Nanobody variants against a Streptomycetaceae COQ10 START domain protein

The binder covers a face made mostly of β-strands, with some adjoining loops, on a coenzyme Q-binding protein COQ10 START domain-containing protein from Streptomycetaceae. Nonpolar side chains sit among charged and polar ones on this surface. All structures and outcomes here are computed, with nothing measured in a lab.

Target sequence: MVMESIDVDVPLHSVYNQWTQFEDFPSFMDGVEAVHQTDDRHAQWTTKVAGARREFCTEIVDQLPDERISWRTVGGDVRQMGIVTFQRLDDARTRVSLAMDFEPHSIAEKAGDLLGVLDRQVTGDLKRFKGFIEQRGLESGGWRGRLAPDGGPAAPAGGGPAGLGDAPVRERPESRMTGEGAPPPPADRDDPRHG

Starting nanobody (VHH): QVQLQESGGGLVQPGGSLRLSCAASGDISGIIDVGWYRQAPGHQRELVAVKYSGGDTSYTESVKGRFTISRDNARKMVYLQMNSLKPEDTAVYYCNADRIYRRSGYLYAEDYWGQGTQVTVSS

Folding the sequences together gives this model.
Amino acid sequence: MVMESIDVDVPLHSVYNQWTQFEDFPSFMDGVEAVHQTDDRHAQWTTKVAGARREFCTEIVDQLPDERISWRTVGGDVRQMGIVTFQRLDDARTRVSLAMDFEPHSIAEKAGDLLGVLDRQVTGDLKRFKGFIEQRGLESGGWRGRLAPDGGPAAPAGGGPAGLGDAPVRERPESRMTGEGAPPPPADRDDPRHG
Amino acid sequence: QVQLQESGGGLVQPGGSLRLSCAASGDISGIIDVGWYRQAPGHQRELVAVKYSGGDTSYTESVKGRFTISRDNARKMVYLQMNSLKPEDTAVYYCNADRIYRRSGYLYAEDYWGQGTQVTVSS
Repeated sequence: MVMESIDVDVPLHSVYNQWTQFEDFPSFMDGVEAVHQTDDRHAQWTTKVAGARREFCTEIVDQLPDERISWRTVGGDVRQMGIVTFQRLDDARTRVSLAMDFEPHSIAEKAGDLLGVLDRQVTGDLKRFKGFIEQRGLESGGWRGRLAPDGGPAAPAGGGPAGLGDAPVRERPESRMTGEGAPPPPADRDDPRHG
Repeated sequence: QVQLQESGGGLVQPGGSLRLSCAASGDISGIIDVGWYRQAPGHQRELVAVKYSGGDTSYTESVKGRFTISRDNARKMVYLQMNSLKPEDTAVYYCNADRIYRRSGYLYAEDYWGQGTQVTVSS
């Protein structure tokens, strides 16, 4: 497992809200062409890295506004999982931590260099996200819904300062190891109104 | 699982010093970040200091240069050295630890909090 952190000079609610806007990811993530969120927990991703186009699906297992988003890829021979966490540093700054891992049987991409490649990808994704939200100053949208690990439907958030309210939930897969970067999900995804 | 217990709070005069301690019990191997937060009556809990697993630290601006966070993994301890204390530093101080672990093919984050220790700087 690799994990990296970065400080973002933007308030917590805006940083979290922007991360939920997966459809914006092609605007700043390398190799991400499209993301289509199919429900509150699932999205389909299209990536193109070094001329290789890939498609895969992701599932969010745990999401709590202003705190975390946890996901994995679903299907296929290589299983990846990730979590992004958010911590308020002060009223104007947020710490973003991104962790990524593989299932143990995926060691076929073995050698210590696999962890080095994954680490560079995580660091790069964090830097690109930081640049994007800091240049804007405000999030493009936000979804404040809550997804519990039991696989149930989205629940209303506690009423945090949502960016654009019922904006869809976003997820970003590990881009270099899986065909990689995360396109944004559609901003008008199905019934985001309850969070 | 991790349990946290703070100590070292108390009453101190302006300009004085205190050292807060946080004893961790349980498995600390998955802890990515340790920190100190504080909450004054009628205010939100705010970050004071955080120490990341990579060794970087971050401080809220009002304590920078006066407070120092440190961690002793062998003793399972987290410390906050507080110097040049001001009445504005009066609050309940909480120890916090964030842990990342794998469960059922997903990554989870879990945070742990102590019960808090009162720091009062007389004016």

Numbering is sequential along each chain, with no antibody scheme. Each variant is made from the incumbent, the best design so far, and compared with it. All replacements are in the binder.

1. What is modeled here is asparagine in place of Gly30 in CDR1 and tyrosine in place of Ser104 in CDR3, and the pair appears to enhance binding. Position 30 has no lasting contact before or after, and both side chains at 104 only graze the target's Arg72. The pose shifts, but these contacts do not explain the gain. Both replacements carry forward.

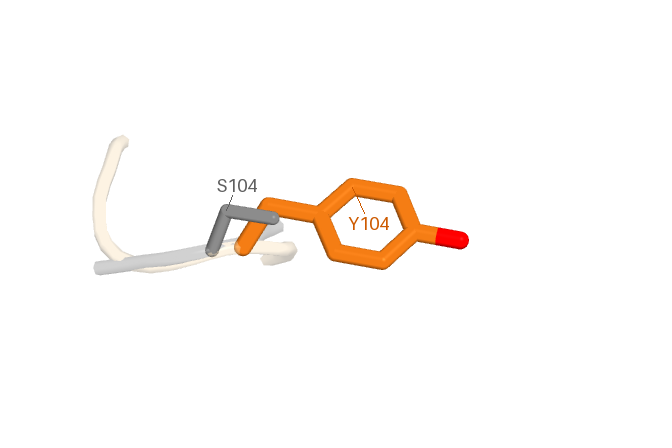
Tyrosine in place of Ser104, with the old side chain gray and the new one orange; target residues, blue in these close-ups, are too distant to be drawn here. These views use one predicted model apiece and draw its polar contacts as dashes; a bond that most other predictions lack is treated as absent in the text.

2. Tyrosine in place of Asp33, lysine in place of Tyr106, and glycine in place of both Tyr108 and Ala109 give a large predicted regression, with no reliable pose. In the incumbent, Asp33 of CDR1 forms a salt bridge with the target's Arg95, which neutral tyrosine cannot do. In CDR3, Tyr106 rests on target Val61, while 108 and 109 brush target Ile83. Lost charge pairing, lost packing and a floppier loop could all contribute.

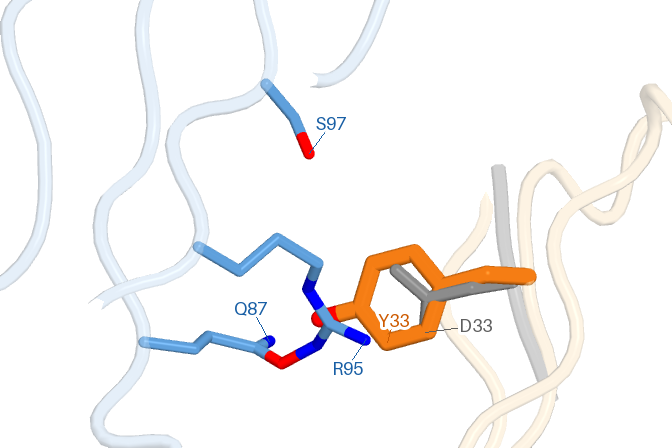
Tyrosine in place of Asp33, overlaid on the incumbent's pose, with target Gln87, Arg95 and Ser97.

3. Assuming the binder acquires serine in place of Ile32 and glycine in place of Tyr106, the complex is expected to be far less stable. The variant cannot be placed with confidence. Ile32 of CDR1 lies against the target's Met3 and Ser97, and Tyr106 against its Val61, so both replacements strip away packing surface.

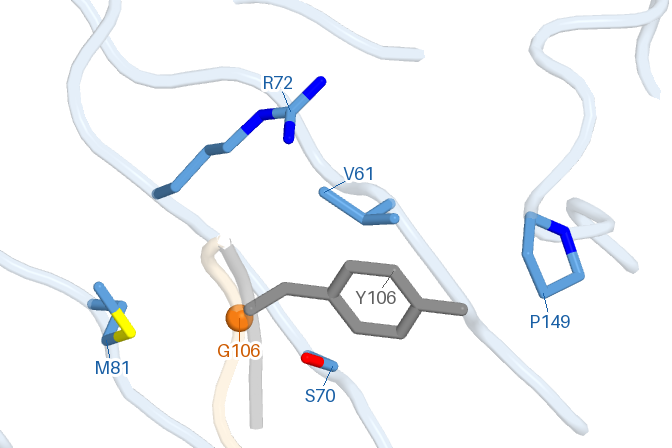
Glycine in place of Tyr106, overlaid on the incumbent's pose, with target Val61, Ser70, Arg72, Met81 and Pro149.

4. With proline in place of Ser58, phenylalanine in place of Arg102, isoleucine in place of Leu107 and threonine in place of Asp111, the binder is predicted to fall far below the incumbent. No dependable pose emerges. Ser58 of CDR2 hydrogen-bonds to the target's Asp7 and Arg93, and Arg102 of CDR3 forms salt bridges with its Asp101 and Glu103; neither new side chain can do likewise. Leu107 fills a patch around target Met81, Ile83 and Ala99, which isoleucine's different branching may fit poorly. Asp111 has no steady partner.

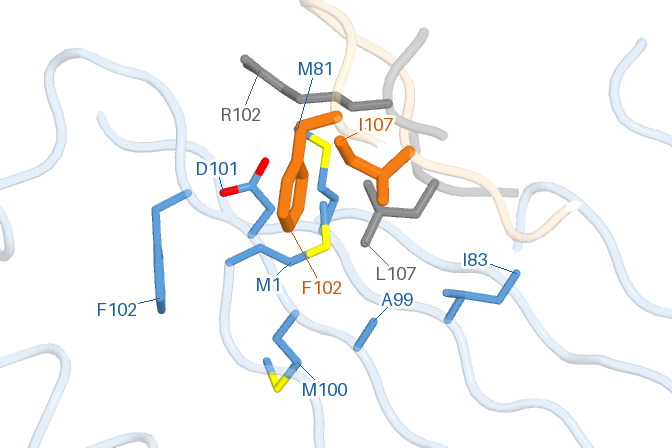
Isoleucine in place of Leu107 and phenylalanine in place of Arg102, overlaid on the incumbent's pose, near target Met81, Ile83 and Asp101.

5. Here is what tryptophan in place of Tyr52, glutamate in place of Gly105, leucine in place of Tyr106 and lysine in place of Leu107 do: they sharply lower predicted affinity. The pose becomes uncertain. Tyr52 of CDR2 packs against the target's Ser5, Asp7 and Arg95 and hydrogen-bonds to Asp7, a fit that a larger ring may upset. Gly105 only skims the target. Lysine at 107 would bring a charge into a largely nonpolar patch, and position 106 loses its ring.

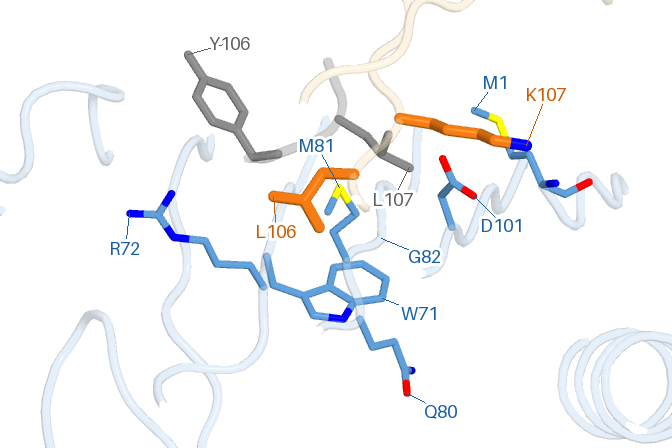
Lysine in place of Leu107 and leucine in place of Tyr106, overlaid on the incumbent's pose, near target Arg72, Met81 and Asp101.

6. The binder with glycine in place of Tyr106 and methionine in place of Ala109 underperforms the incumbent by a wide predicted margin, and its placement is unresolved. Ala109 only lightly touches the target's Ile83 and Thr85. Gly106 is shared with variant 3, which points toward the missing ring against target Val61, although it is never tested alone.

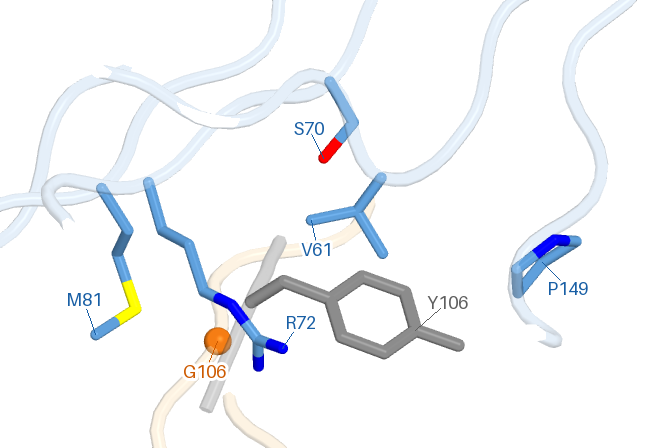
Glycine in place of Tyr106, overlaid on the incumbent's pose, near target Val61, Arg72 and Met81.

7. Modeled next is phenylalanine in place of each of Tyr59, Tyr106 and Leu107, with glutamate in place of Asp98, and the set appears to impair binding. The pose shifts. Phe106 keeps the target's Val61 and adds Pro149 and Pro161. Phe59 gains a backbone hydrogen bond to target Arg93, and Glu98 hydrogen-bonds to target Thr85. Phe107 reaches target Met1 but gives up Ala99, while the binder's Ile100 loses Met1. The larger ring may crowd this patch, offsetting the added contacts.

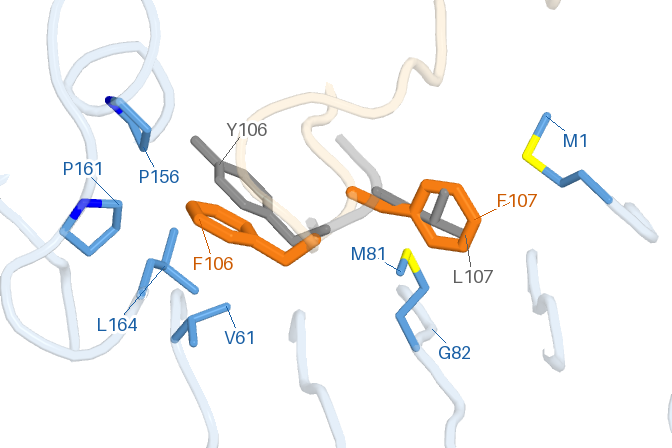
Phenylalanine in place of Leu107 and Tyr106, near target Met1, Val61, Met81 and Pro161.

8. Glutamate in place of Asp33 and phenylalanine in place of Arg102 mark a steep predicted regression, leaving no trustworthy pose. Glutamate keeps the charge that pairs with the target's Arg95, but its extra length may misplace it. Phenylalanine could still lie on target Met81, yet offers no charge to target Asp101 and Glu103.

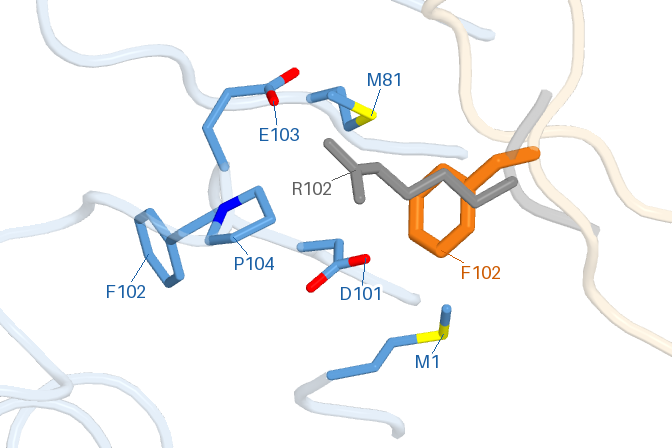
Phenylalanine in place of Arg102, overlaid on the incumbent's pose, near target Met81, Asp101 and Glu103.

9. Assuming serine in place of Tyr52, lysine in place of Arg102, arginine in place of Gly105 and glutamate in place of Leu107, the modeled complex is much less stable. No clear binding arrangement appears. Serine removes the ring that lies on the target's Arg95, and lysine keeps arginine's charge without its broad hydrogen-bonding head. Glu107 would put an acid into the nonpolar patch beside target Asp101, a plausible source of repulsion.

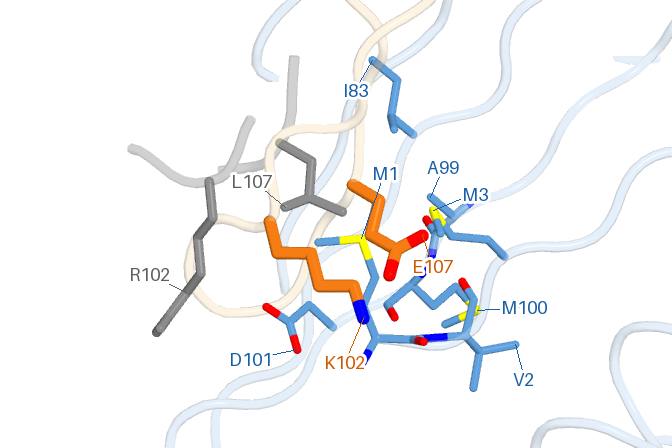
Glutamate in place of Leu107 and lysine in place of Arg102, overlaid on the incumbent's pose, near target Ile83, Ala99 and Asp101.

10. With leucine in place of Ile32, phenylalanine in place of Ile100, aspartate in place of Tyr104 and serine in place of Leu107, predicted binding trails the incumbent badly. The pose is again in doubt. Ile100 of CDR3 sits on the target's Met1, Ile83 and Ala99, sharing a patch with Leu107. Enlarging one while making the other small and polar probably spoils their joint fit, though the other replacements may contribute.

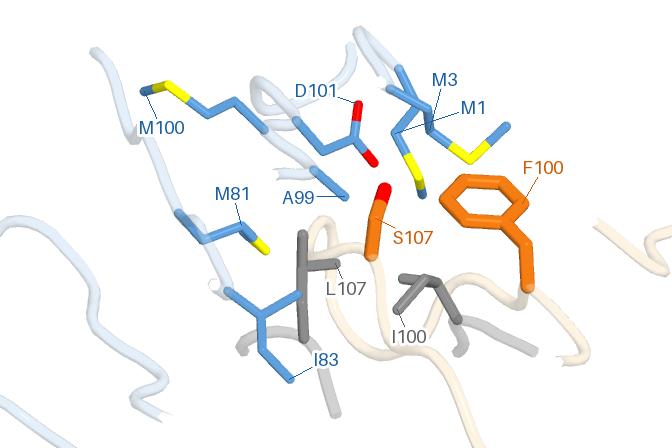
Serine in place of Leu107 and phenylalanine in place of Ile100, overlaid on the incumbent's pose, near target Met1, Ile83 and Ala99.

11. Glycine in place of Ser58 and proline in place of Tyr108 greatly lower predicted affinity, and no convincing pose remains. Glycine lacks a hydroxyl to offer the target's Asp7 and Arg93. Tyr108 merely grazes target Ile83, but proline there could distort the neighboring Leu107, whose backbone hydrogen-bonds to target Ser70.

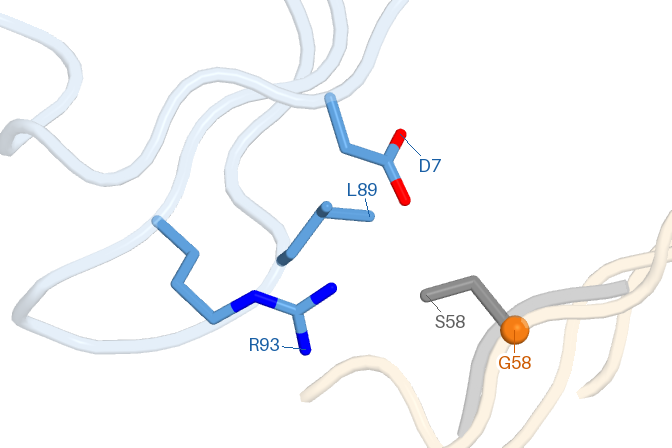
Glycine in place of Ser58, overlaid on the incumbent's pose, with target Asp7, Leu89 and Arg93.

12. The binder with phenylalanine in place of Tyr52 and serine in place of Tyr106 is predicted to do far worse than the incumbent, with no firm placement. Phenylalanine cannot hydrogen-bond to the target's Asp7, and serine is probably too small to cover target Val61. Either loss could be responsible.

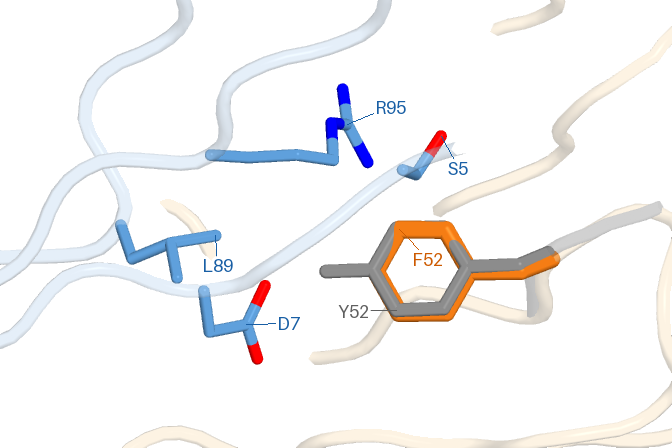
Phenylalanine in place of Tyr52, overlaid on the incumbent's pose, with target Ser5, Asp7, Leu89 and Arg95.

13. The model now carries histidine in place of Tyr52 and alanine in place of Thr57, both in CDR2, and they appear to enhance binding. His52 gives up the target's Asp7 and Arg95, instead packing on Glu4 and Ser5 and hydrogen-bonding to the Ser5 backbone. Ala57 brushes target Arg95, where threonine had no steady contact, and the binder's Asp33 gains a hydrogen bond to target Ser97. A smaller polar ring may suit this strand, and tyrosine's bond to Asp7 looks dispensable. The pair carries forward.

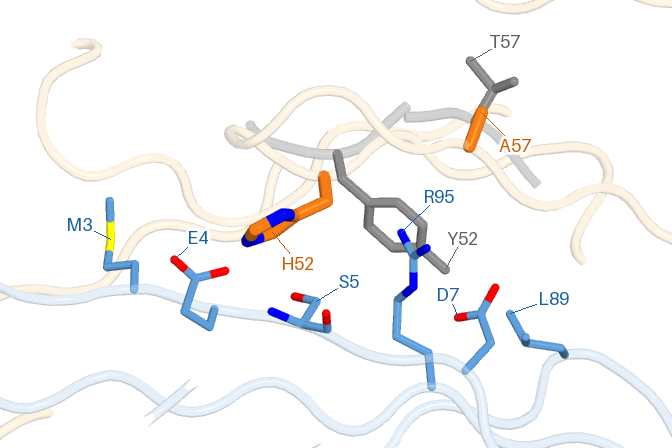
Histidine in place of Tyr52 and alanine in place of Thr57, near target Glu4, Ser5, Asp7 and Arg95.

14. Serine in place of Asp56 and methionine in place of Ala109 bring a predicted regression. Met109 packs on the target's Thr85, while Ser56 loses a faint contact with target Arg95. As the pose shifts, the binder's Ser53 gains a hydrogen bond to the backbone of target Met3. However, Asp33 loses its salt bridge to Arg95, and His52 loses its Glu4 packing and Ser5 bond. Removing an acid near Arg95 may unsettle this region.

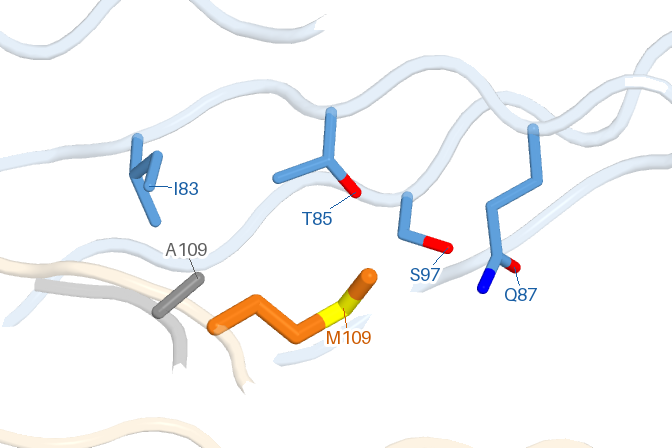
Methionine in place of Ala109, with target Ile83, Thr85, Gln87 and Ser97.

15. Assuming serine in place of Ile32, proline in place of Asp98, lysine in place of Arg99 and methionine in place of Ala109, the complex is predicted to be more stable. The pose shifts. Ser32 keeps the target's Met3 but stops packing on Ser97, Pro98 drops a hydrogen bond to target Gln87, and position 99 remains without steady contact. Met109 packs on target Thr85 and Leu107 on target Asp101, while His52 loses its bond to target Ser5. Better CDR3 packing, or proline stiffening the loop, may outweigh the losses. Ser32 and Met109 also occur in losing variants, so their value may depend on context. All four carry forward.

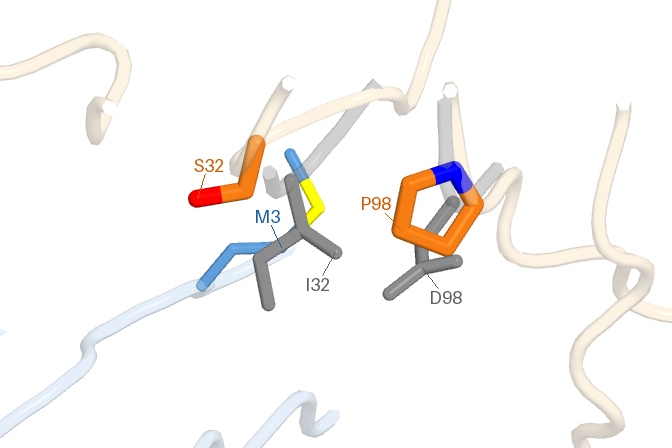
Serine in place of Ile32 and proline in place of Asp98, with the previous binder overlaid on the new pose, near target Met3.

Variant 15 is the overall best, with a confidently modeled interface and predicted binding far better than the start. It retains the replacements from variants 1 and 13.

Final sequence: QVQLQESGGGLVQPGGSLRLSCAASGDISNISDVGWYRQAPGHQRELVAVKHSGGDASYTESVKGRFTISRDNARKMVYLQMNSLKPEDTAVYYCNAPKIYRRYGYLYMEDYWGQGTQVTVSS

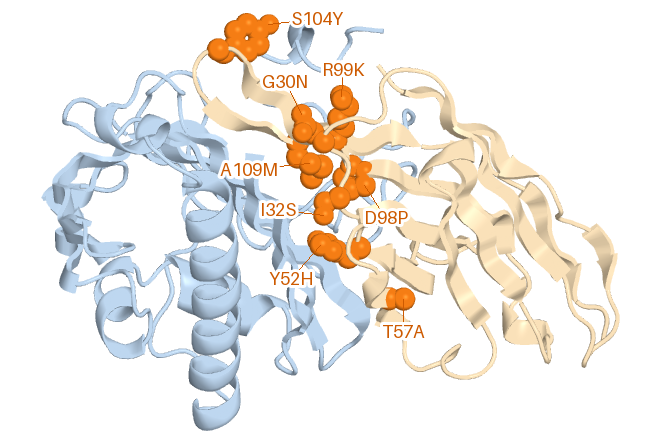
The final complex, with the target pale blue, the binder pale orange and side chains that differ from the start as orange spheres.

The predictions favor a nonpolar CDR3 core, with Ile100 and Leu107 covering the target's patch of Met1, Met81, Ile83 and Ala99, and an aromatic ring at 106 against target Val61. Around that core, they favor Arg102 opposite target Asp101, Asp33 opposite target Arg95, and the Ser58 hydroxyl near target Asp7. The final model also places the binder's Met109 on target Thr85, Asp111 against target Arg170, and framework Tyr37 and Leu47 at target Gln87 and Leu89.

Every variant that alters 33, 58, 102, 106 or 107 is predicted to fare worse, although none tests a replacement alone. The predictions argue most against charged or small polar residues at 107, a missing ring at 106, and loss of the charge at 33 or 102. They leave more room at peripheral positions such as 30, 57, 99 and 104, and accept a smaller polar ring at 52.